# Nanobody mutants against a Lactobacillus prophage maintenance system killer protein

Target, the prophage maintenance system killer protein from Lactobacillus: MKYKYLTESDLIYINKAVLEYTGESQDVLQYPQGLSIVSEQPKMILFGHELYPNLWVKAAFILQKITKKHIFTDGNKRTAYVATKIFLKKNNYHLRLSKEAAIALILDVTTTDDSQEEMEKVADILKNNCQKCH

Starting nanobody, numbered sequentially along the chain: QVQLQESGGGSVQPGGSLTLSCAASGYTGDDRFIGWFRQAPGKENEGVAAILIATGIKTYADSVKGRFTISRDNAKDTVYLRMNSLKPEDTAIYYCASFRLYGGSTLVDVYWGQGTQVTVSS

Predicted starting complex, target first:
């Protein structure tokens, strides 16, 4: 694949880590289908074209979906942000946002719709705040 | 139960335009697409355009890109296919469908409308 993607296990691990939780994995999920959506949709191809055509749109989707769909019983906002950072790092980018900018981004995501226009706006924010890693 | 009702088909000369409508109800889920497929006489069913309901992301087959536009009216639960610059090759029965993707590219949980005929001839 062109990009490296988060697995369902990665997402569960991240959520448990942000909560410092050591119990059973099934106890952290409220919407298990959302977990498979986040892991699978970024790599989807329909009619010969990627549904999410670049790294930044894929990252925006991950951030939006985890933040807003209550996939986990707790810690969805923290999980969404950390998962997005790890996804970008797996693809050789370091996301660098100040604390204030990160809070503003999450607030924007939670208070706006999931339209294509909003996703592209979020993608541009992520792109403009990343540095390529070696 | 998922219900899909197409309308707007008809006959038109090359270069003309038509808009198809799909009234769609009864579908659920964050991963649900509504899309258009077509089958010309003696040919296999092919995808034309689709929209992911949760986000409004759209995709098009290369053969129609730039000429066809898919859109959705959330208030009416209706998906449209605006077809411009129609060619004889666009002649087909057009089907509205509701579906999900599995494994990145396999259509699953598919529901079909009854189809509407589009004929492009001089």
């Amino acid at each position: 694949m062109k990009y490296k993607y988060l697995t369902e296990s990665d997402l569960i691990y991240i959520n448990k880590a942000v909560l410092e939780y050591t119990g059973e994995s099934q106890d952290v999920l409220q919407y298990p289908q959302g977990l498979s959506i986040v892991s699978e949709q970024p790599k989807m191809i329909l009619f010969g074209h990627e549904l999410y055509p670049n790294l930044w749109v894929k990252a925006a989707f991950i951030l939006q979906k985890i933040t807003k769909k209550h996939i986990f019983t707790d810690g969805n906002k923290r999980t969404a942000y950390v998962a997005t950072k790890i996804f970008l790092k797996k693809n050789n980018y370091h996301l660098r946002l100040s604390k204030e900018a990160a809070i503003a981004l999450i607030l924007d995501v939670t208070t706006t719709d999931d339209s294509q226009e909003e996703m592209e706006k979020v993608a541009d924010i992520l792109k403009n705040n990343c540095q390529k890693c070696h | 139960q998922v219900q899909l009702q197409e309308s707007g088909g008809g006959s038109v000369q090359p270069g003309g335009s038509l808009t198809l409508s799909c009234a769609a109800s009864g579908y659920t889920g964050d991963d649900r697409f509504i899309g258009w497929f077509r089958q010309a006489p003696g040919k296999e069913n092919e995808g034309v355009a689709a929209i992911l309901i949760a986000t409004g992301i759209k995709t098009y087959a290369d053969s129609v890109k730039g000429r066809f536009t898919i859109s959705r009216d959330n208030a009416k639960d209706t998906v449209y296919l605006r077809m411009n610059s129609l060619k004889p090759e666009d002649t087909a029965i057009y089907y509205c469908a509701s579906f999900r993707l599995y494994g990145g590219s396999t259509l699953v949980d598919v529901y079909w409308g009854q189809g509407t005929q589009v004929t492009v001839s001089s």

All structures and binding effects described here were predicted by computation rather than measured in a laboratory.

## Ser105Asn

Benchmarked against the starting design, the Ser105Asn mutant ranked about equally for predicted binding. In the binder's CDR3, Ser105 only grazed target Ile45, and the larger asparagine did the same. Binder Ile57 lost contact with target Gln116 at no evident cost. The starting design remained the current lead.

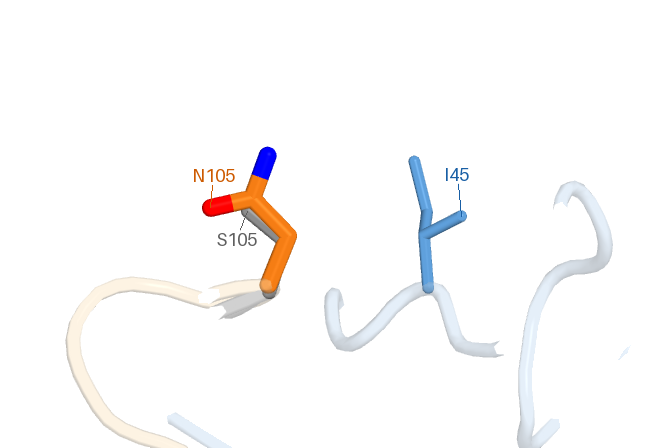
Ser105Asn beside target Ile45, with the old side chain in gray, the new one in orange and the target in blue. The close-ups each come from a single predicted structure, whose polar contacts are dashed; only those that persist from model to model count as bonds in the text.

## Asp31Met and Ala50Val

Together, Asp31Met and Ala50Val greatly decreased the binder's predicted affinity. In the current lead, Asp31 of CDR1 rested against target Ile37, and Ala50 of CDR2 against target Phe47. The mutant could not be placed reliably on the target, so its contacts offered no explanation. The pair removed a charge and added bulk, but their effects could not be separated, and both were discarded.

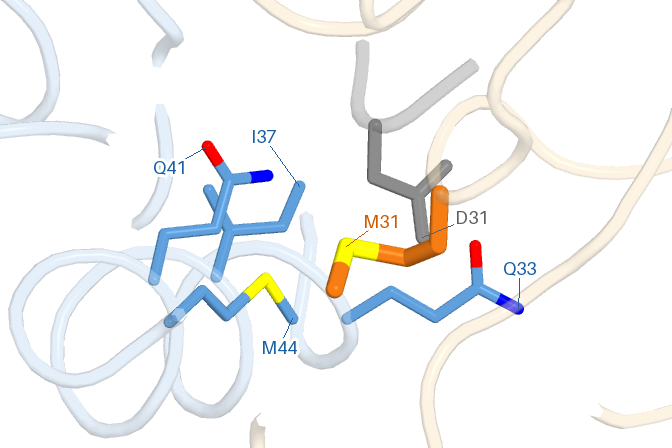
Asp31Met with target Gln33, Ile37, Gln41 and Met44.

## Thr55Ile

With Thr55Ile, predicted binding improved relative to the current lead. Thr55 in CDR2 had engaged target Gln116 through a hydrogen bond between backbones, which does not use the threonine hydroxyl. The isoleucine was instead modelled against target Phe61 and Met119. It keeps threonine's branched shape but is entirely nonpolar, which probably suited these aromatic and sulfur-containing side chains. This mutant became the current lead.

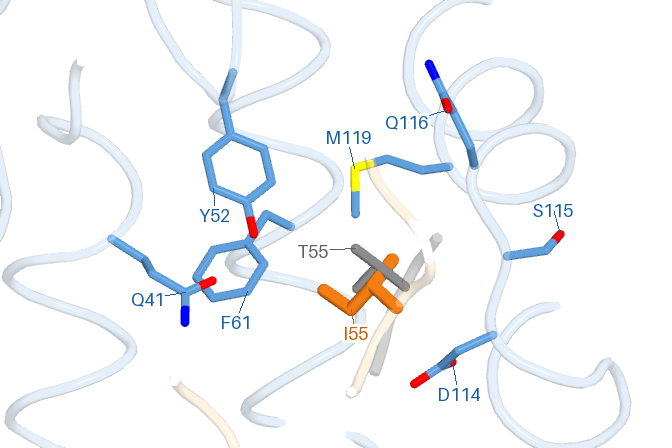
Thr55Ile among target residues including Phe61, Gln116 and Met119.

## Thr59Ile

Thr59Ile made the binder stickier toward the target in the prediction. Thr59, also in CDR2, lay against Leu46 and Phe47 of a target loop. Isoleucine preserved those contacts and extended to Leu51, so fuller coverage of this hydrophobic patch was a plausible source of the gain. The mutation was carried forward with Thr55Ile.

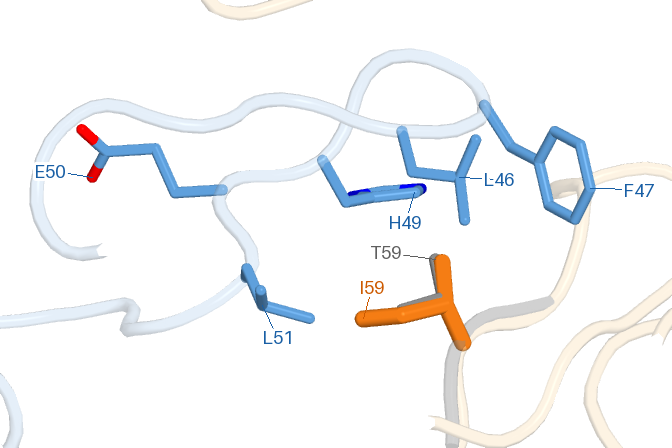
Thr59Ile beside target Leu46, Phe47, His49, Glu50 and Leu51.

## Ser105Asn, repeated

Retested on the current lead, Ser105Asn appeared roughly neutral for predicted binding. Either side chain again made only marginal contact with target Ile45, which suggested that the amide had little to engage. Binder Asp30 gained packing against target Tyr31 without a clear benefit, and Ser105 was retained.

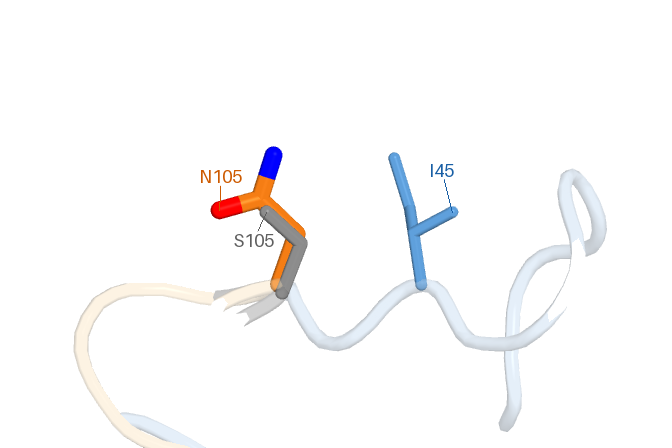
Ser105Asn next to target Ile45.

## Leu101Met

Compared with the current lead, the Leu101Met mutant ranked about the same for predicted binding. Both residues at this CDR3 position sat against target Met44 and Leu46. Methionine is unbranched and more flexible than leucine but similar in size and also hydrophobic, and it apparently served equally well. Leu101 was kept.

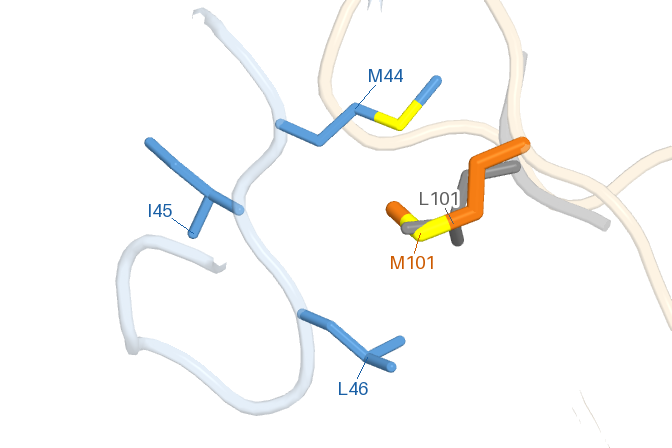
Leu101Met with target Met44, Ile45 and Leu46.

## Tyr102Thr

The Tyr102Thr mutation left the binder's computed affinity essentially unaltered. Neither the tyrosine nor the threonine at this CDR3 position made a persistent contact with the target, which probably explained why so large a ring was dispensable. The current lead did not change.

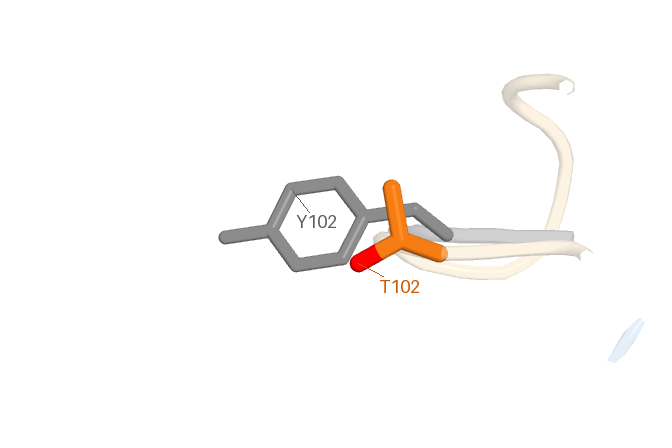
Tyr102Thr, with no target residue near enough to be drawn.

## Asp31Asn and Ser105Asn

With Asp31Asn and Ser105Asn combined, predicted binding deteriorated sharply. Binder residue 31 gave up its packing against target Ile37 and only brushed Gln41, while residue 105 remained in slight contact with target Ile45. Because Ser105Asn alone had been neutral, suspicion fell on Asp31Asn or on the combination. Neither mutation was adopted.

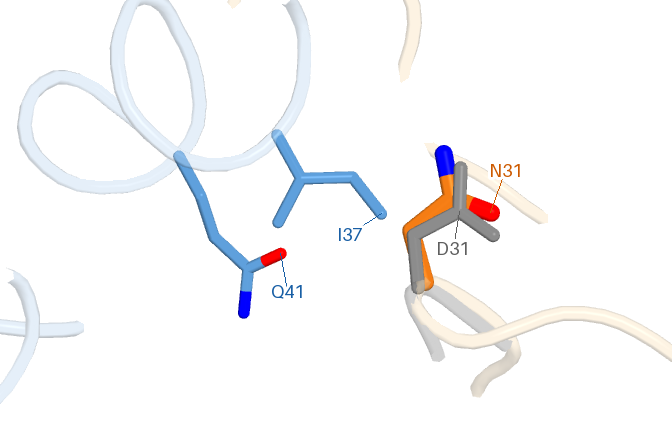
Asp31Asn in the double mutant, with target Ile37 and Gln41.

## Asp31Asn

Asp31Asn alone was predicted to weaken the binder's hold on the target, though less severely than the double mutant had. The aspartate's packing against target Ile37 gave way to glancing contacts with Ile37 and Gln41. Asparagine has nearly the same shape as aspartate, which pointed to a role for the negative charge. Target Lys65 lay nearby, although Asp31 formed no salt bridge with it in the model. Asp31 was retained.

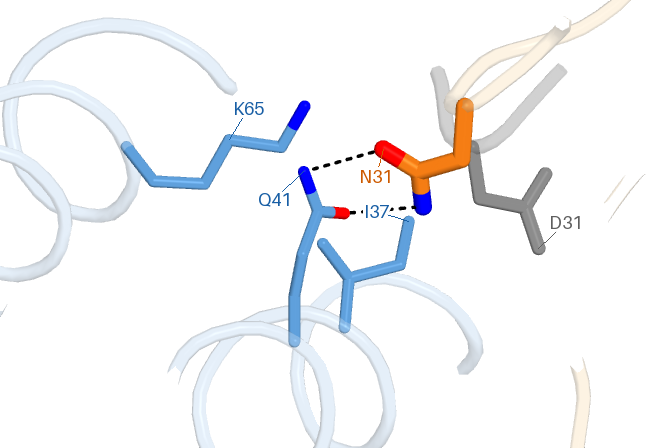
Asp31Asn near target Ile37, Gln41 and Lys65.

## Tyr102Thr and Gly103Ala

The pairing of Tyr102Thr with Gly103Ala appeared to help predicted binding. Neither original CDR3 residue had held a stable contact, whereas Thr102 now grazed target Met44 and Ala103 grazed Glu40 and Met44. Further along the loop, binder Gly104 lost its backbone hydrogen bond to target Ile45. Binder Ser105 instead formed a hydrogen bond to the Ile45 backbone and packed against that residue.

The new contacts at 102 and 103 were light, so the gain may have come from a reseating of the loop, whose backbone alanine would restrict more than glycine. Tyr102Thr alone had been neutral, implicating Gly103Ala either by itself or in concert with it. Both mutations entered the current lead.

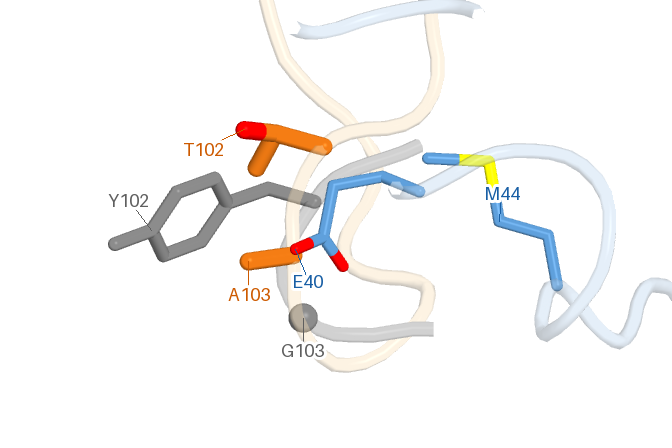
Gly103Ala and Tyr102Thr with target Glu40 and Met44.

## Ala50Leu

Set against the current lead, the Ala50Leu mutant ranked far lower for predicted binding. Alanine had contacted target Phe47, and leucine reached both Phe47 and Leu46. However, binder Phe37 lost its packing with target Phe47, as did binder Phe99 with Leu46 and binder Ser105 with Ile45. The larger side chain probably filled space that the target loop needed in order to sit closely, a reading also consistent with the earlier mutant containing Ala50Val. Ala50 was kept.

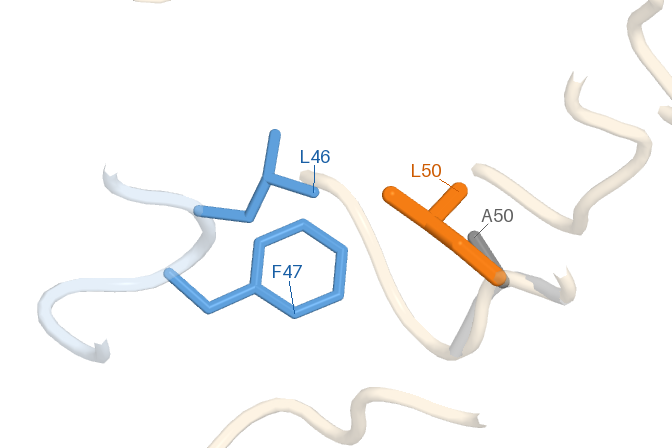
Ala50Leu against target Leu46 and Phe47.

## Ala103Asn

Ala103Asn did not appreciably alter the binder's modelled affinity. Alanine had lightly touched target Glu40 and Met44, while asparagine made firmer contact with Glu40 alone. This position evidently tolerated a small polar side chain as well as a methyl group. The current lead kept Ala103.

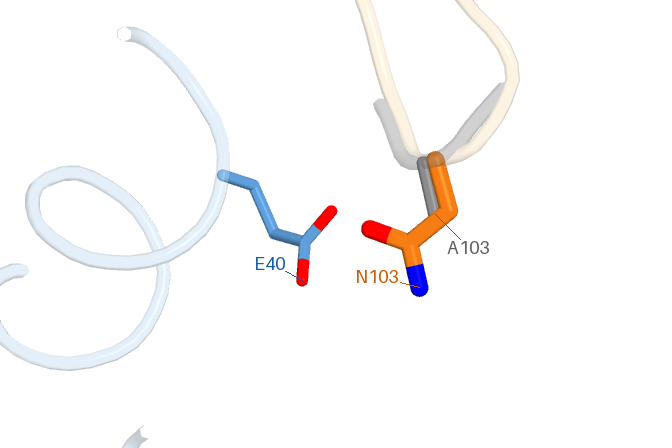
Ala103Asn beside target Glu40.

## Ile57Thr

On introduction of Ile57Thr, predicted binding deteriorated. The isoleucine in CDR2 had lain against target Tyr52, and threonine exchanged that contact for a hydrogen bond to target Gln116. Polar groups must give up hydrogen bonds to water to pair with each other, so the new bond probably did not repay the lost nonpolar packing. The mutation was discarded.

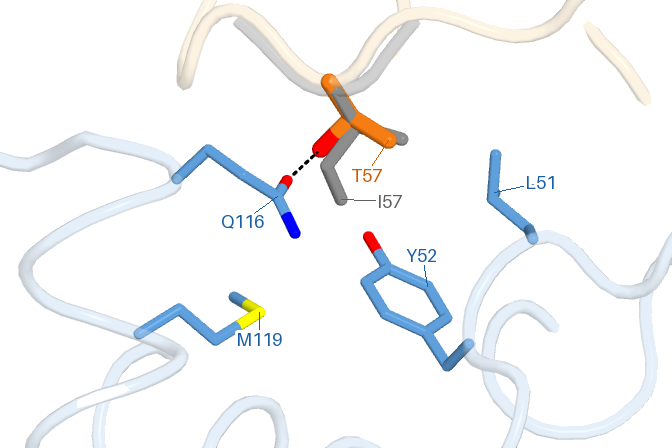
Ile57Thr with target Leu51, Tyr52, Gln116 and Met119.

## Asp31Leu

Asp31Leu left the binder less sticky toward the target in the prediction. The leucine contacted target Gln41 and Met44 rather than Ile37. Neighboring binder Asp30 moved against Ile37 and lost its salt bridge to target Lys65, while binder Ile55 traded target Phe61 and Met119 for Asp114.

These changes suggested a shift of the binder across the surface. Methionine, asparagine and leucine all removed the charge at position 31, and all appeared in mutants with weaker predicted binding, so the aspartate may have helped to position CDR1. It was retained.

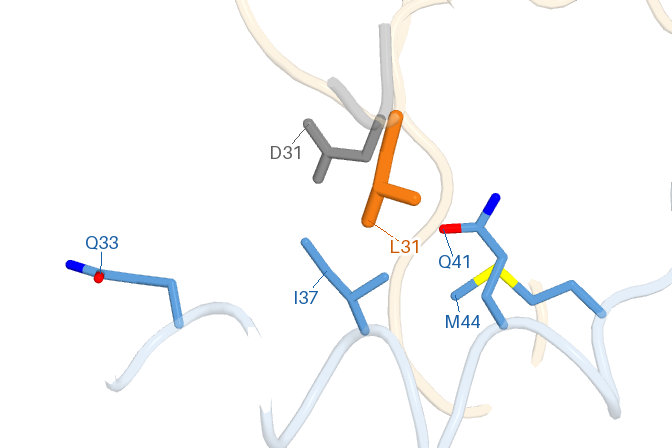
Asp31Leu with target Gln33, Ile37, Gln41 and Met44.

## Asp30Ser and Ile57Phe

Asp30Ser combined with Ile57Phe appeared to hurt predicted binding severely. Asp30 in CDR1 had formed a salt bridge with target Lys65 and a hydrogen bond to Tyr31, whereas serine offered only a hydrogen bond to Lys65. Binder Phe57 kept the contact with target Tyr52 and spread to Val57, Gln116 and Met119, but binder Ile55 lost target Phe61. The missing charge, crowding by the ring or both could have been responsible, since neither mutation was tested alone. The current lead was unchanged.

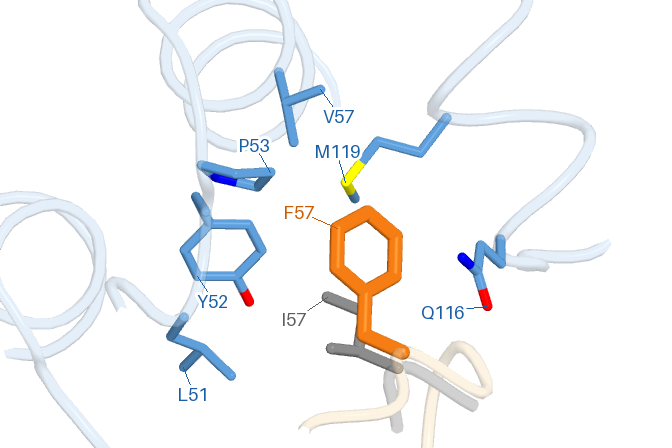
Ile57Phe among target residues including Tyr52, Val57, Gln116 and Met119.

## Ile59Thr and Thr106Arg

Benchmarked against the current lead, the mutant carrying Ile59Thr and Thr106Arg ranked about equally for predicted binding. The restored Thr59 held target Leu46 and Phe47 but not Leu51, and CDR3 position 106 had no lasting contact as either threonine or arginine. Binder Ile57 shifted from target Tyr52 to Leu51 and Gln116, and binder Ile55 lost target Ser115.

Reversing an earlier gain thus carried no clear penalty. Ile57 may have compensated by covering Leu51, although an effect of Arg106 could not be excluded. Neither mutation was adopted.

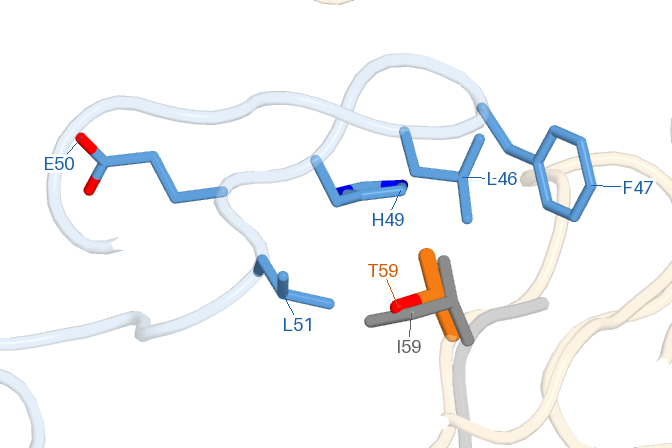
Ile59Thr beside target Leu46, Phe47, His49, Glu50 and Leu51.

## Final design

The best design carried Thr55Ile, Thr59Ile, Tyr102Thr and Gly103Ala. It ranked far above the starting nanobody for predicted binding, and its interface was modelled with confidence.

Final sequence: QVQLQESGGGSVQPGGSLTLSCAASGYTGDDRFIGWFRQAPGKENEGVAAILIAIGIKIYADSVKGRFTISRDNAKDTVYLRMNSLKPEDTAIYYCASFRLTAGSTLVDVYWGQGTQVTVSS

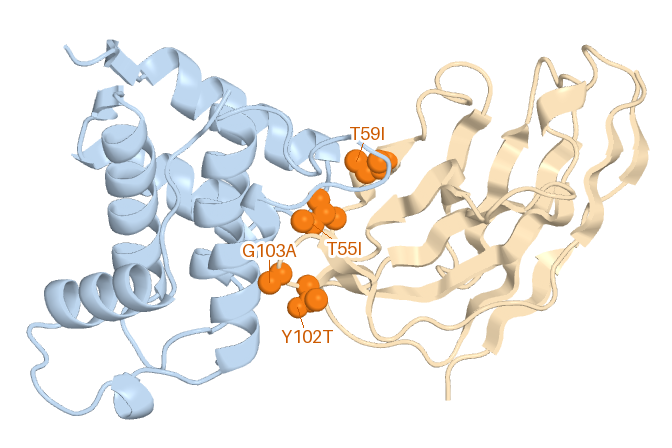
The whole final complex, with the target in pale blue, the binder in pale orange and the side chains that differ from the start as orange spheres.

## What the target requires of a binder

The predictions favored close hydrophobic coverage of the target loop from Met44 to Tyr52. Binder Phe33, Phe37, Ala50, Ile59, Phe99 and Leu101 enclosed target Leu46 and Phe47, with some also reaching Met44 or Leu51, and binder Ile57 covered Tyr52. Position 50 was best left small, and position 101 accepted leucine or methionine. Isoleucine was preferred to threonine at 57 and, less consistently, at 59. At position 55, the predictions favored isoleucine against target Phe61 and Met119, and the final model also showed this residue's backbone hydrogen bond to Gln116.

Among the polar contacts, binder Asp30 paired with target Lys65 and Tyr31, and aspartate was preferred to every replacement tried at position 31, beside target Ile37. Binder Asp62 formed a hydrogen bond to target His49 but, like the phenylalanines, was never varied. In CDR3, the predictions favored Thr102 with Ala103 or Asn103, and the final loop placed Ser105 against target Ile45.

The mutations to avoid, according to the predictions, were those that added bulk at position 50, removed the charge at 31, made 57 polar, or combined loss of the Asp30 charge with an aromatic ring at 57. New contacts at a mutated position did not improve predicted binding when established contacts elsewhere were lost without replacement.